# Side chains at the interface of a minibinder and the cAMP receptor protein

The target was the bacterial cAMP receptor protein: MTSGLEEFGIVDDDAPIARAPEISGGKPVEASDKKTDPEQIKKALEGISLFTGLLPTHLDRIAKLAREYEYTRNEYVFHHGDEGDGLYLVLDGAIRISRNMSGMGEEALAVLRPGQHFGEMSLIDDDVPRSADALCHENARLLKLPKFDLRDLMFVDRELAYELLWRFVRGLSSRLRDSNDRLMMLTATSKF

The starting binder was: SKYDKLREVLIKILKLLSKAPELVFVQDGTAPDSPENIQAREERAEAMDELSALLAEAYAYRQ

Co-folded model of the target and the binder:
């Protein structure tokens, strides 16, 4: 499955494997219904906090890449260690991010709700596998931005790429501050 | 370019976080006072210093 994918950056493309269906367990929403309405997809993207303040023309370009998937409760979107396949955006439902910690059993790292995203690490570096399990906690609708399509867009549109990378940096900085604040609160309450 | 340098710094951040995802994700319910937790706290402080330096570098490239 993963052998030969190191070549995606240096494409030697004899077959349409790059156009094969995604490996995720979710069901694609087919074009025979209203799922392909570009205005509905763009409106859904406007609800994603990662894209707040992004230019409407940038949203239009992202919307053209987006593919909608539905997951049922207890279905995995991906597992820890999997090769990353794209960036996921939560439209509806809930996704549980978790990792099995030695000696503590499985711990939920986060529960993601509509408007949140996950899976961005695979977009940047092919050598970074999925760092956690992503499990459908409540029946969910997700938009997926396929890794190769999004990378191609970011290569062509450097302004959009710069804005996305900056937004990832800001998100990580915010999570780091939240983690520090929680540790400070736990220390303060334990001294009472 | 600024884009290339920012991308390189972001990749370093992501590699650091892949080894220690707890720096970003909050975990609940652990006892903070054991000797093992004190050592983990020191290791966390070193990782957070490295992460903070990488973030500062990324902000410099935004300018």
């Amino acid at each position: 499955m993963t052998s030969g994918l190191e070549e995606f950056g240096i494409v030697d493309d004899d077959a349409p494997i790059a156009r094969a269906p995604e490996i995720s367990g979710g069901k694609p929403v087919e074009a025979s219904d209203k799922k392909t309405d570009p205005e509905q997809i763009k409106k859904a993207l406007e609800g994603i906090s990662l894209f707040t303040g992004l230019l409407p023309t940038h949203l239009d370009r992202i919307a053209k890449l987006a593919r909608e998937y539905e997951y049922t409760r207890n279905e995995y979107v991906f597992h820890h260690g999997d090769e990353g396949d794209g960036l996921y955006l939560v439209l509806d439902g809930a996704i549980r991010i978790s990792r099995n910690m030695s000696g503590m059993g499985e711990e939920a790292l986060a529960v993601l709700r509509p408007g949140q995203h996950f899976g961005e690490m695979s977009l940047i570096d092919d050598d970074v596998p999925r760092s956690a399990d992503a499990l459908c906690h409540e029946n969910a609708r997700l938009l997926k931005l396929p890794k190769f399509d999004l990378r191609d867009l970011m290569f062509v549109d450097r302004e959009l790429a710069y804005e996305l990378l900056w937004r990832f940096v800001r998100g990580l900085s915010s999570r780091l501050r939240d983690s520090n604040d929680r540790l400070m609160m736990l220390t303060a309450t334990s001294k009472f | 370019s600024k884009y290339d340098k920012l991308r390189e710094v972001l990749i370093k951040i992501l590699k650091l976080l892949s080894k220690a995802p707890e720096l970003v994700f909050v975990q609940d319910g652990t006892a903070p006072d054991s000797p093992e937790n004190i050592q983990a706290r020191e290791e966390r402080a070193e990782a957070m210093d490295e992460l903070s330096a990488l973030l500062a570098e990324a902000y410099a490239y935004r300018q």

All structures and outcomes here came from computation, and none was measured experimentally.

## The middle and far end of helix 1

In round 1, mutating the binder from L to I at position 14 improved predicted binding, and this variant became the reference. Leucine had rested on target M121 and I124. In a shifted pose, isoleucine kept I124 and reached target L165 and V169, suggesting that its branched shape suited this hydrophobic surface.

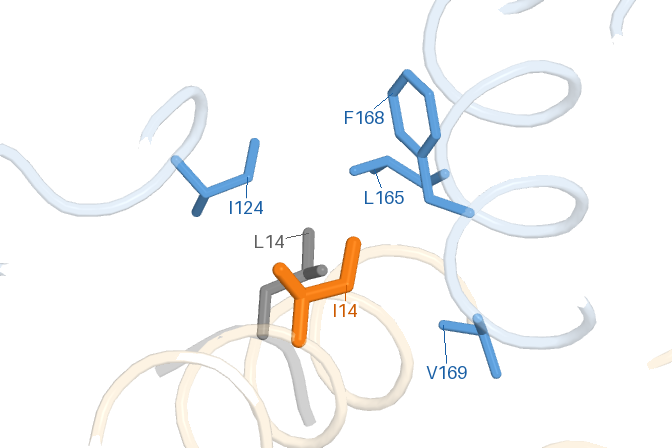
L to I at position 14 near target I124, L165, F168 and V169, with the old binder overlaid on the new pose (old side chain gray, new orange, target blue). In every panel, a dashed line is a polar contact in that particular model; the text counts only contacts that most of the models share.

Round 2, F to I at position 25 with D to I at position 28, left the modelled grip about the same, and the reference stood. Position 28 left a like-charged neighbor, target E107, for target L186, while position 25 gave up its packing against target L109 and S131. Gain and loss may have cancelled.

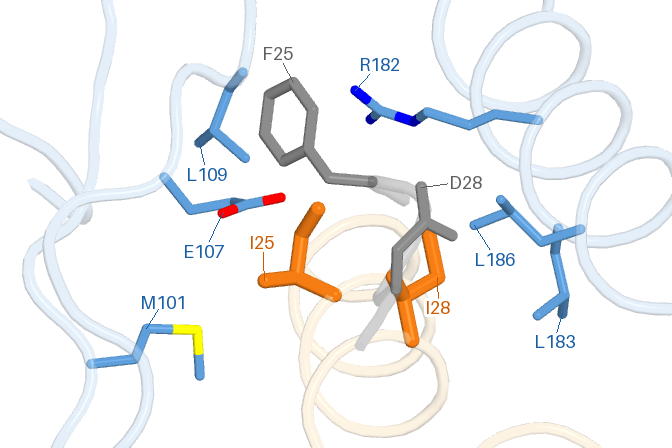
Isoleucines replacing F25 and D28 near target E107, L109 and L186, with the old binder overlaid on the new pose.

For round 3, calculations indicated that L to M at position 10 with I to W at position 14 disfavored complex formation. The original pair had covered a target patch including I124, L165 and V169, and the variant could not be placed reliably. Tryptophan may have been too bulky, though methionine could have contributed.

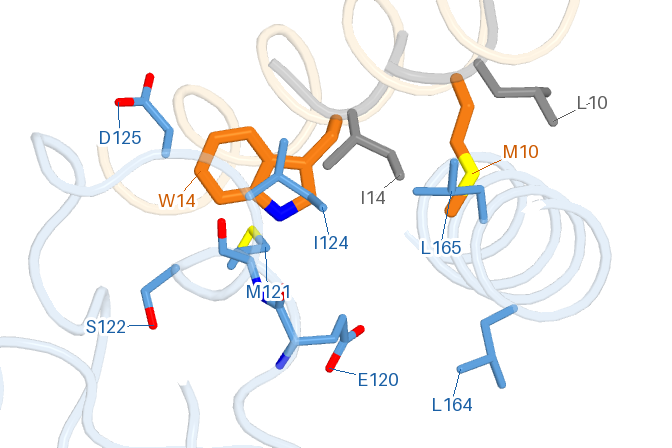
M10 and W14 replacing leucine and isoleucine, overlaid on the earlier pose near target M121, I124 and L165.

With G to M at position 29 in round 4, predicted affinity was lower than the reference's. Glycine had made no consistent contact. Methionine found target M104, but in a different binding pose, which presumably cost more than the contact returned.

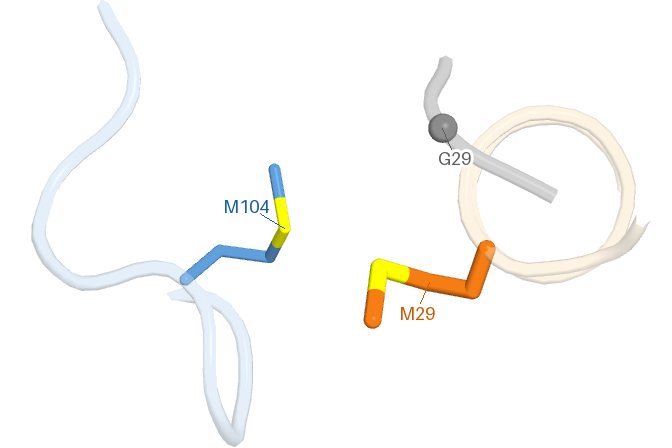
G to M at position 29 beside target M104, with the old binder overlaid on the new pose.

Round 5's variant, Q to M at position 27 with D to M at position 28, was predicted to engage about as strongly as the reference and was not kept. Binder M28 settled against target L183 and L186, but position 27 lost target M101 and only grazed L183, perhaps another even trade.

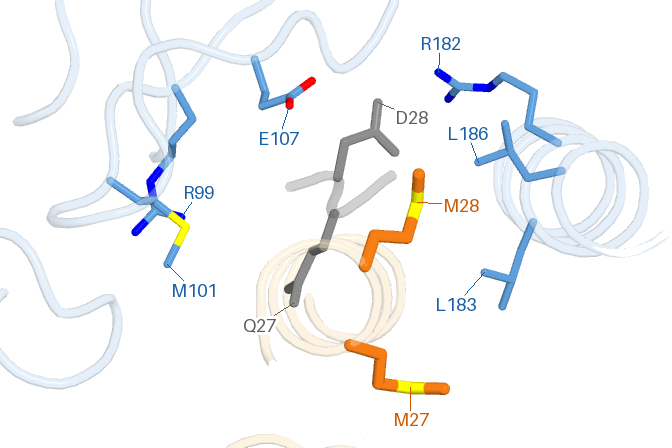
Methionines replacing Q27 and D28 near target M101, E107, L183 and L186.

## Polar contacts on both helices

In round 6, R to A at position 7 with R to K at position 44 weakened predicted affinity and left the pose uncertain. Binder R7 had sat near target R158, a like charge, while R44 had hydrogen-bonded to target S179 and leaned on N180 and L183. Any relief from repulsion seemed outweighed, perhaps because alanine offered little surface or lysine could not reproduce arginine's contacts.

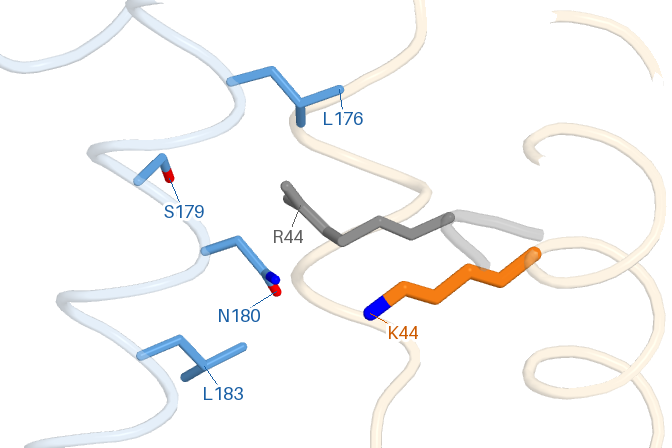
R to K at position 44 near target S179, N180 and L183.

Round 7 paired F to Q at position 25 with G to E at position 29, and computed binding improved, so both were carried forward. Position 25 exchanged hydrophobic packing for a hydrogen bond to the backbone of target S102, which binder E29 only brushed. The pose also shifted, bringing binder Y3 onto target A161 and L165.

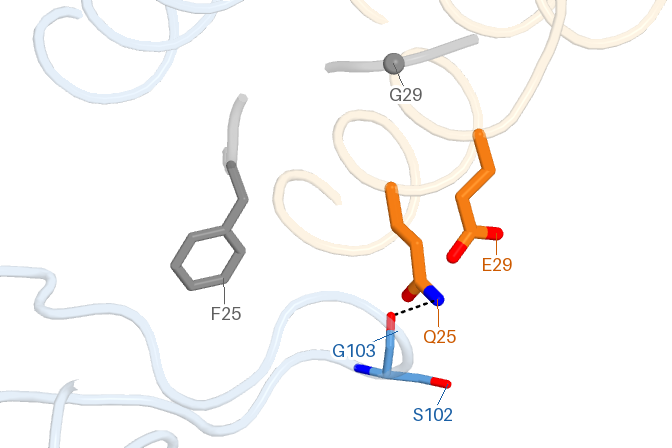
Q25 and E29 replacing phenylalanine and glycine near target S102 and G103, with the old binder overlaid on the new pose.

After Q to F at position 25 in round 8, the modelled grip was far looser. Phenylalanine returned to target L109, the backbone hydrogen bond disappeared, and binder Y3 lost its new contacts. This reversal isolated glutamine's value, at least alongside binder E29, and suggested that its amide helped set the pose.

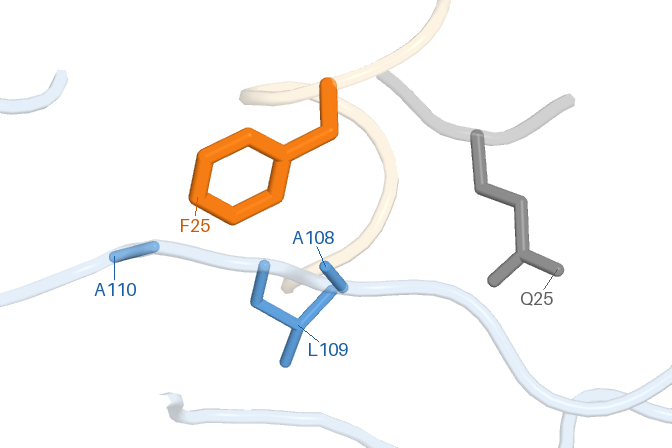
Q to F at position 25 near target A108, L109 and A110, with the old binder overlaid on the new pose.

## Helix 2 and the flanks of helix 1

In round 9, M to S at position 48 with L to T at position 55 was calculated to disfavor the complex strongly. Methionine had lain against target R177 and N180, and leucine against target S173. The pose shifted, leaving serine skimming target M184 and M185 and threonine on target K191 and F192. The smaller, polar pair probably could not hold helix 2 in place.

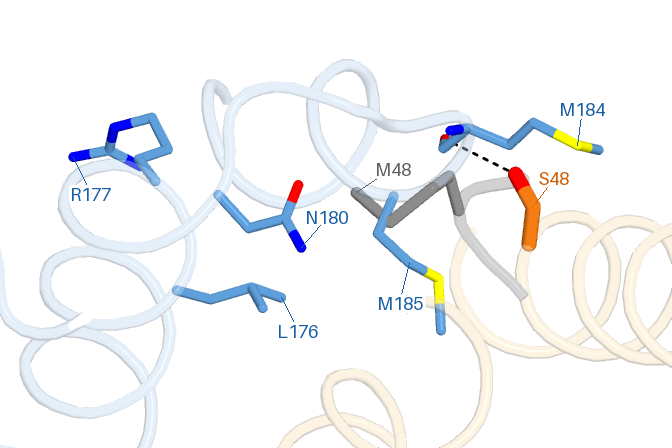
M to S at position 48 near target R177, N180, M184 and M185.

With K to W at position 2 and V to Y at position 24 in round 10, predicted affinity was far lower, and no dependable pose emerged. Lysine had contacted target Y162 and valine target L183. Either large ring might have crowded its site.

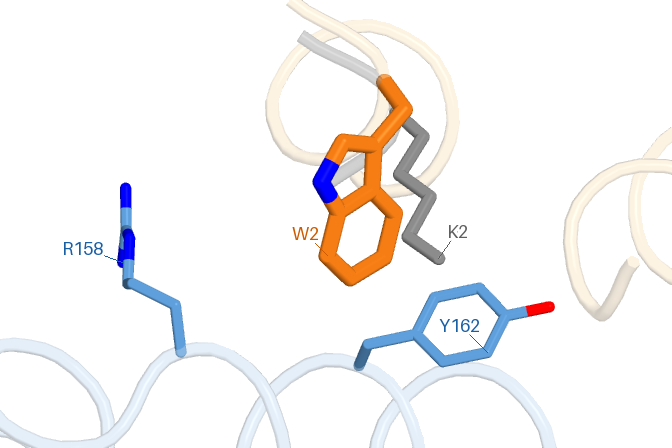
K to W at position 2, overlaid on the earlier pose near target R158 and Y162.

Round 11's variant, I to V at position 13 with R to Y at position 44, engaged less strongly than the reference in the model. Valine retained target L172, and tyrosine still lay against target N180 and L183 but lacked arginine's hydrogen bond to N180. That loss was a plausible cause, consistent with round 6, although position 44 was never mutated alone.

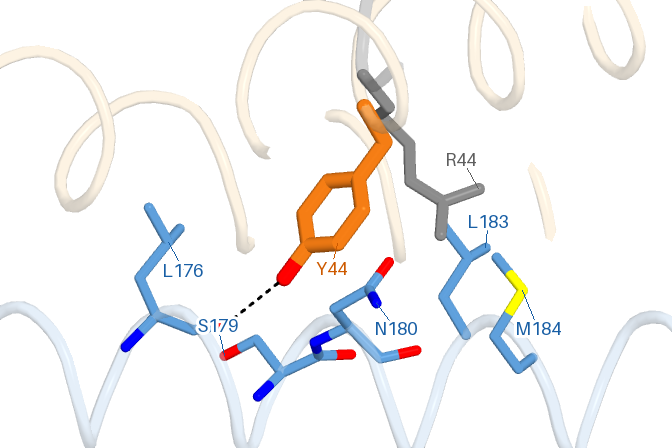
R to Y at position 44 near target S179, N180 and L183.

In round 12, I to E at position 11 with L to I at position 16 greatly weakened predicted affinity, leaving no trustworthy pose. Binder I11 had touched target D125, so glutamate there probably met charge repulsion. Isoleucine may also have disturbed the fit of position 16 against target L176.

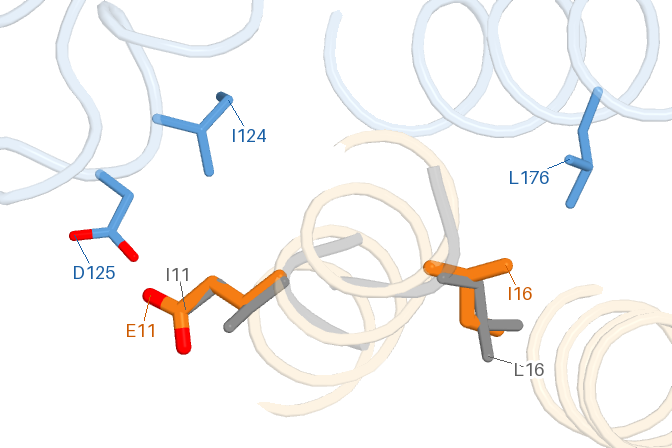
E11 and I16 replacing isoleucine and leucine near target I124, D125 and L176.

Round 13 combined K to Y at position 2 with V to Y at position 24, and computed binding suffered badly. As in round 10, the binder could not be placed with confidence. The shared tyrosine pointed to crowding near target L183, but both variants also put a ring in place of the lysine beside target Y162.

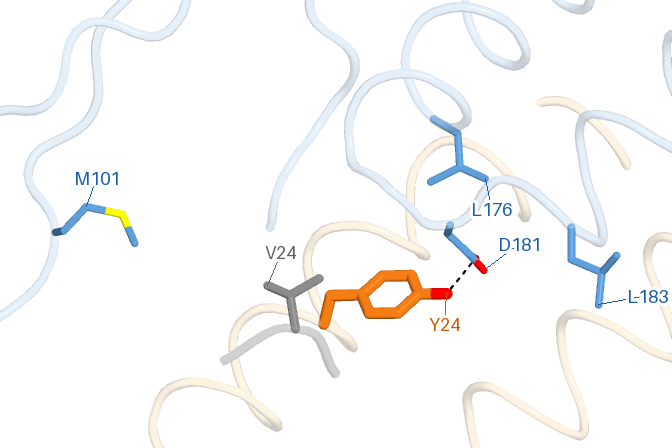
V to Y at position 24 near target M101, L176 and L183.

## Along the binding face of helix 1

With R to I at position 7 and D to M at position 28, round 14 gave a tighter modelled grip and a new reference. Position 7 traded a hydrogen bond to the target I124 backbone for packing against target R158, Y162 and L165. Binder M28 reached target L186, and in the shifted pose binder D4 formed a salt bridge with R158. Since M28 had been part of a neutral pair in round 5, isoleucine seemed the likelier contributor, though no variant isolated it.

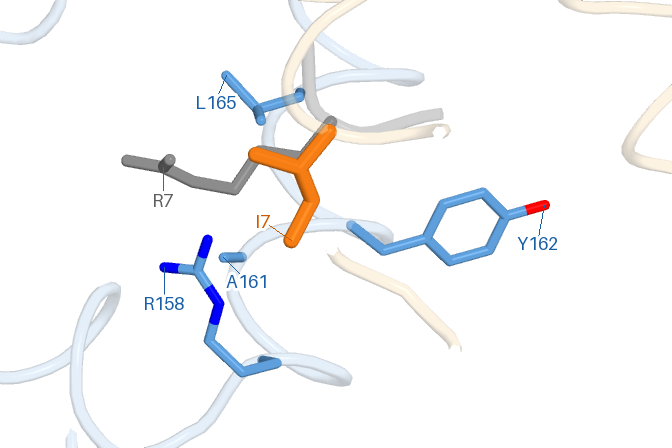
R to I at position 7 near target R158, Y162 and L165, with the old binder overlaid on the new pose.

For round 15, calculations indicated that D to T at position 4 with A to G at position 20 disfavored the complex. Threonine lost the salt bridge to target R158, and glycine scarcely reached target L176, where alanine had rested. Either loss could have mattered, as could glycine's tendency to loosen a helix.

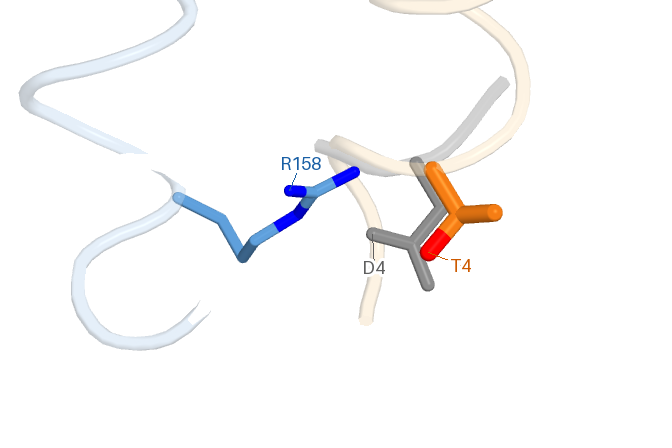
D to T at position 4 beside target R158.

With S to G at position 18 and P to E at position 21 in round 16, predicted affinity was far higher, and both joined the reference. Glycine largely withdrew from target M121. Proline had touched target L176, whereas glutamate lay along target R175 and hydrogen-bonded to S179, and binder E22 gained a salt bridge with target R99. These polar contacts and the removal of a proline from the helix offered a likely explanation, but the mutations were not separated.

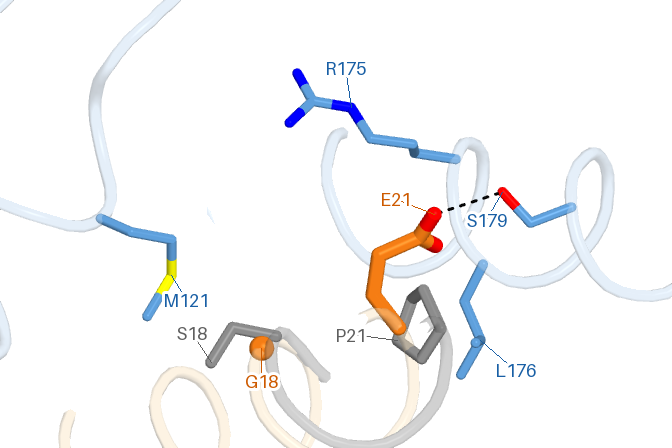
G18 and E21 replacing serine and proline near target M121, R175, L176 and S179.

Round 17's variant, L to V at position 6 with L to P at position 17, was predicted to engage far less strongly than the reference. In a different pose, valine kept target Y162 and added W166, but proline lost leucine's hold on target V169, L172 and S173. Lacking a backbone amide hydrogen, proline probably distorted the helix too.

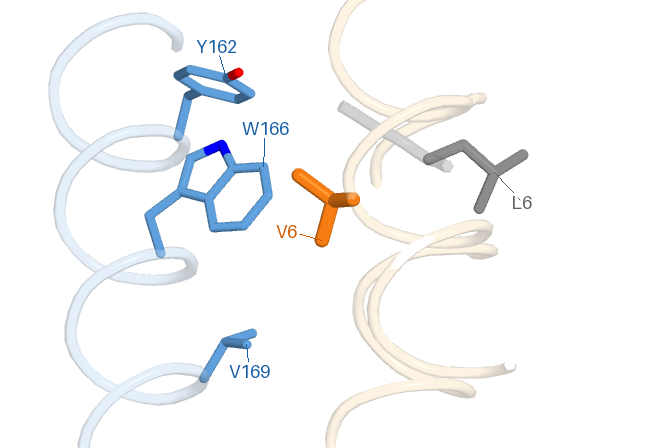
L to V at position 6 near target Y162, W166 and V169, with the old binder overlaid on the new pose.

## The whole interface

The best design came from round 16 and ranked far above the start in predicted binding: SKYDKLIEVLIKIIKLLGKAEELVQVQMETAPDSPENIQAREERAEAMDELSALLAEAYAYRQ

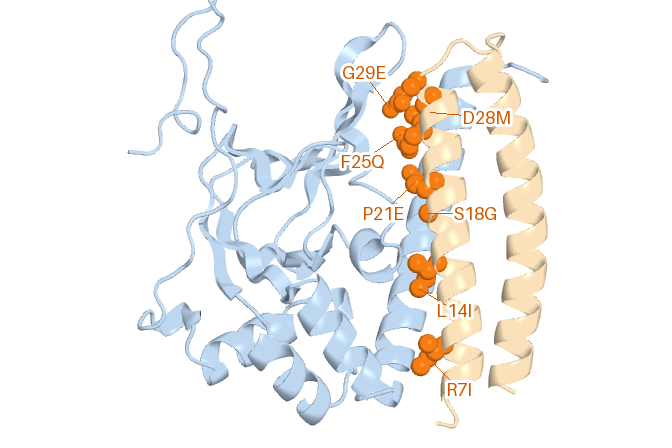
The final complex, with the target pale blue, the binder pale orange and side chains that differ from the start as orange spheres.

The predictions favored an aliphatic stripe on binder helix 1, with I7, L10, I14 and L17 covering the target surface around Y162, L165, V169 and L172. Acidic residues flanked it: binder D4 paired with target R158, binder E21 bonded to target S179, and binder E22 and E29 paired with target R99. Glutamine was preferred to phenylalanine at position 25, although it finally rested on target R99 without its earlier hydrogen bond. On helix 2, the predictions favored keeping R44 for its bond to target N180, along with the hydrophobic M48 and L55.

The warnings came mostly from paired mutations and were therefore tentative. The predictions disfavored large rings at binder positions 2, 14 and 24, an acid at 11 facing target D125, proline at 17, and small polar residues at 48 and 55.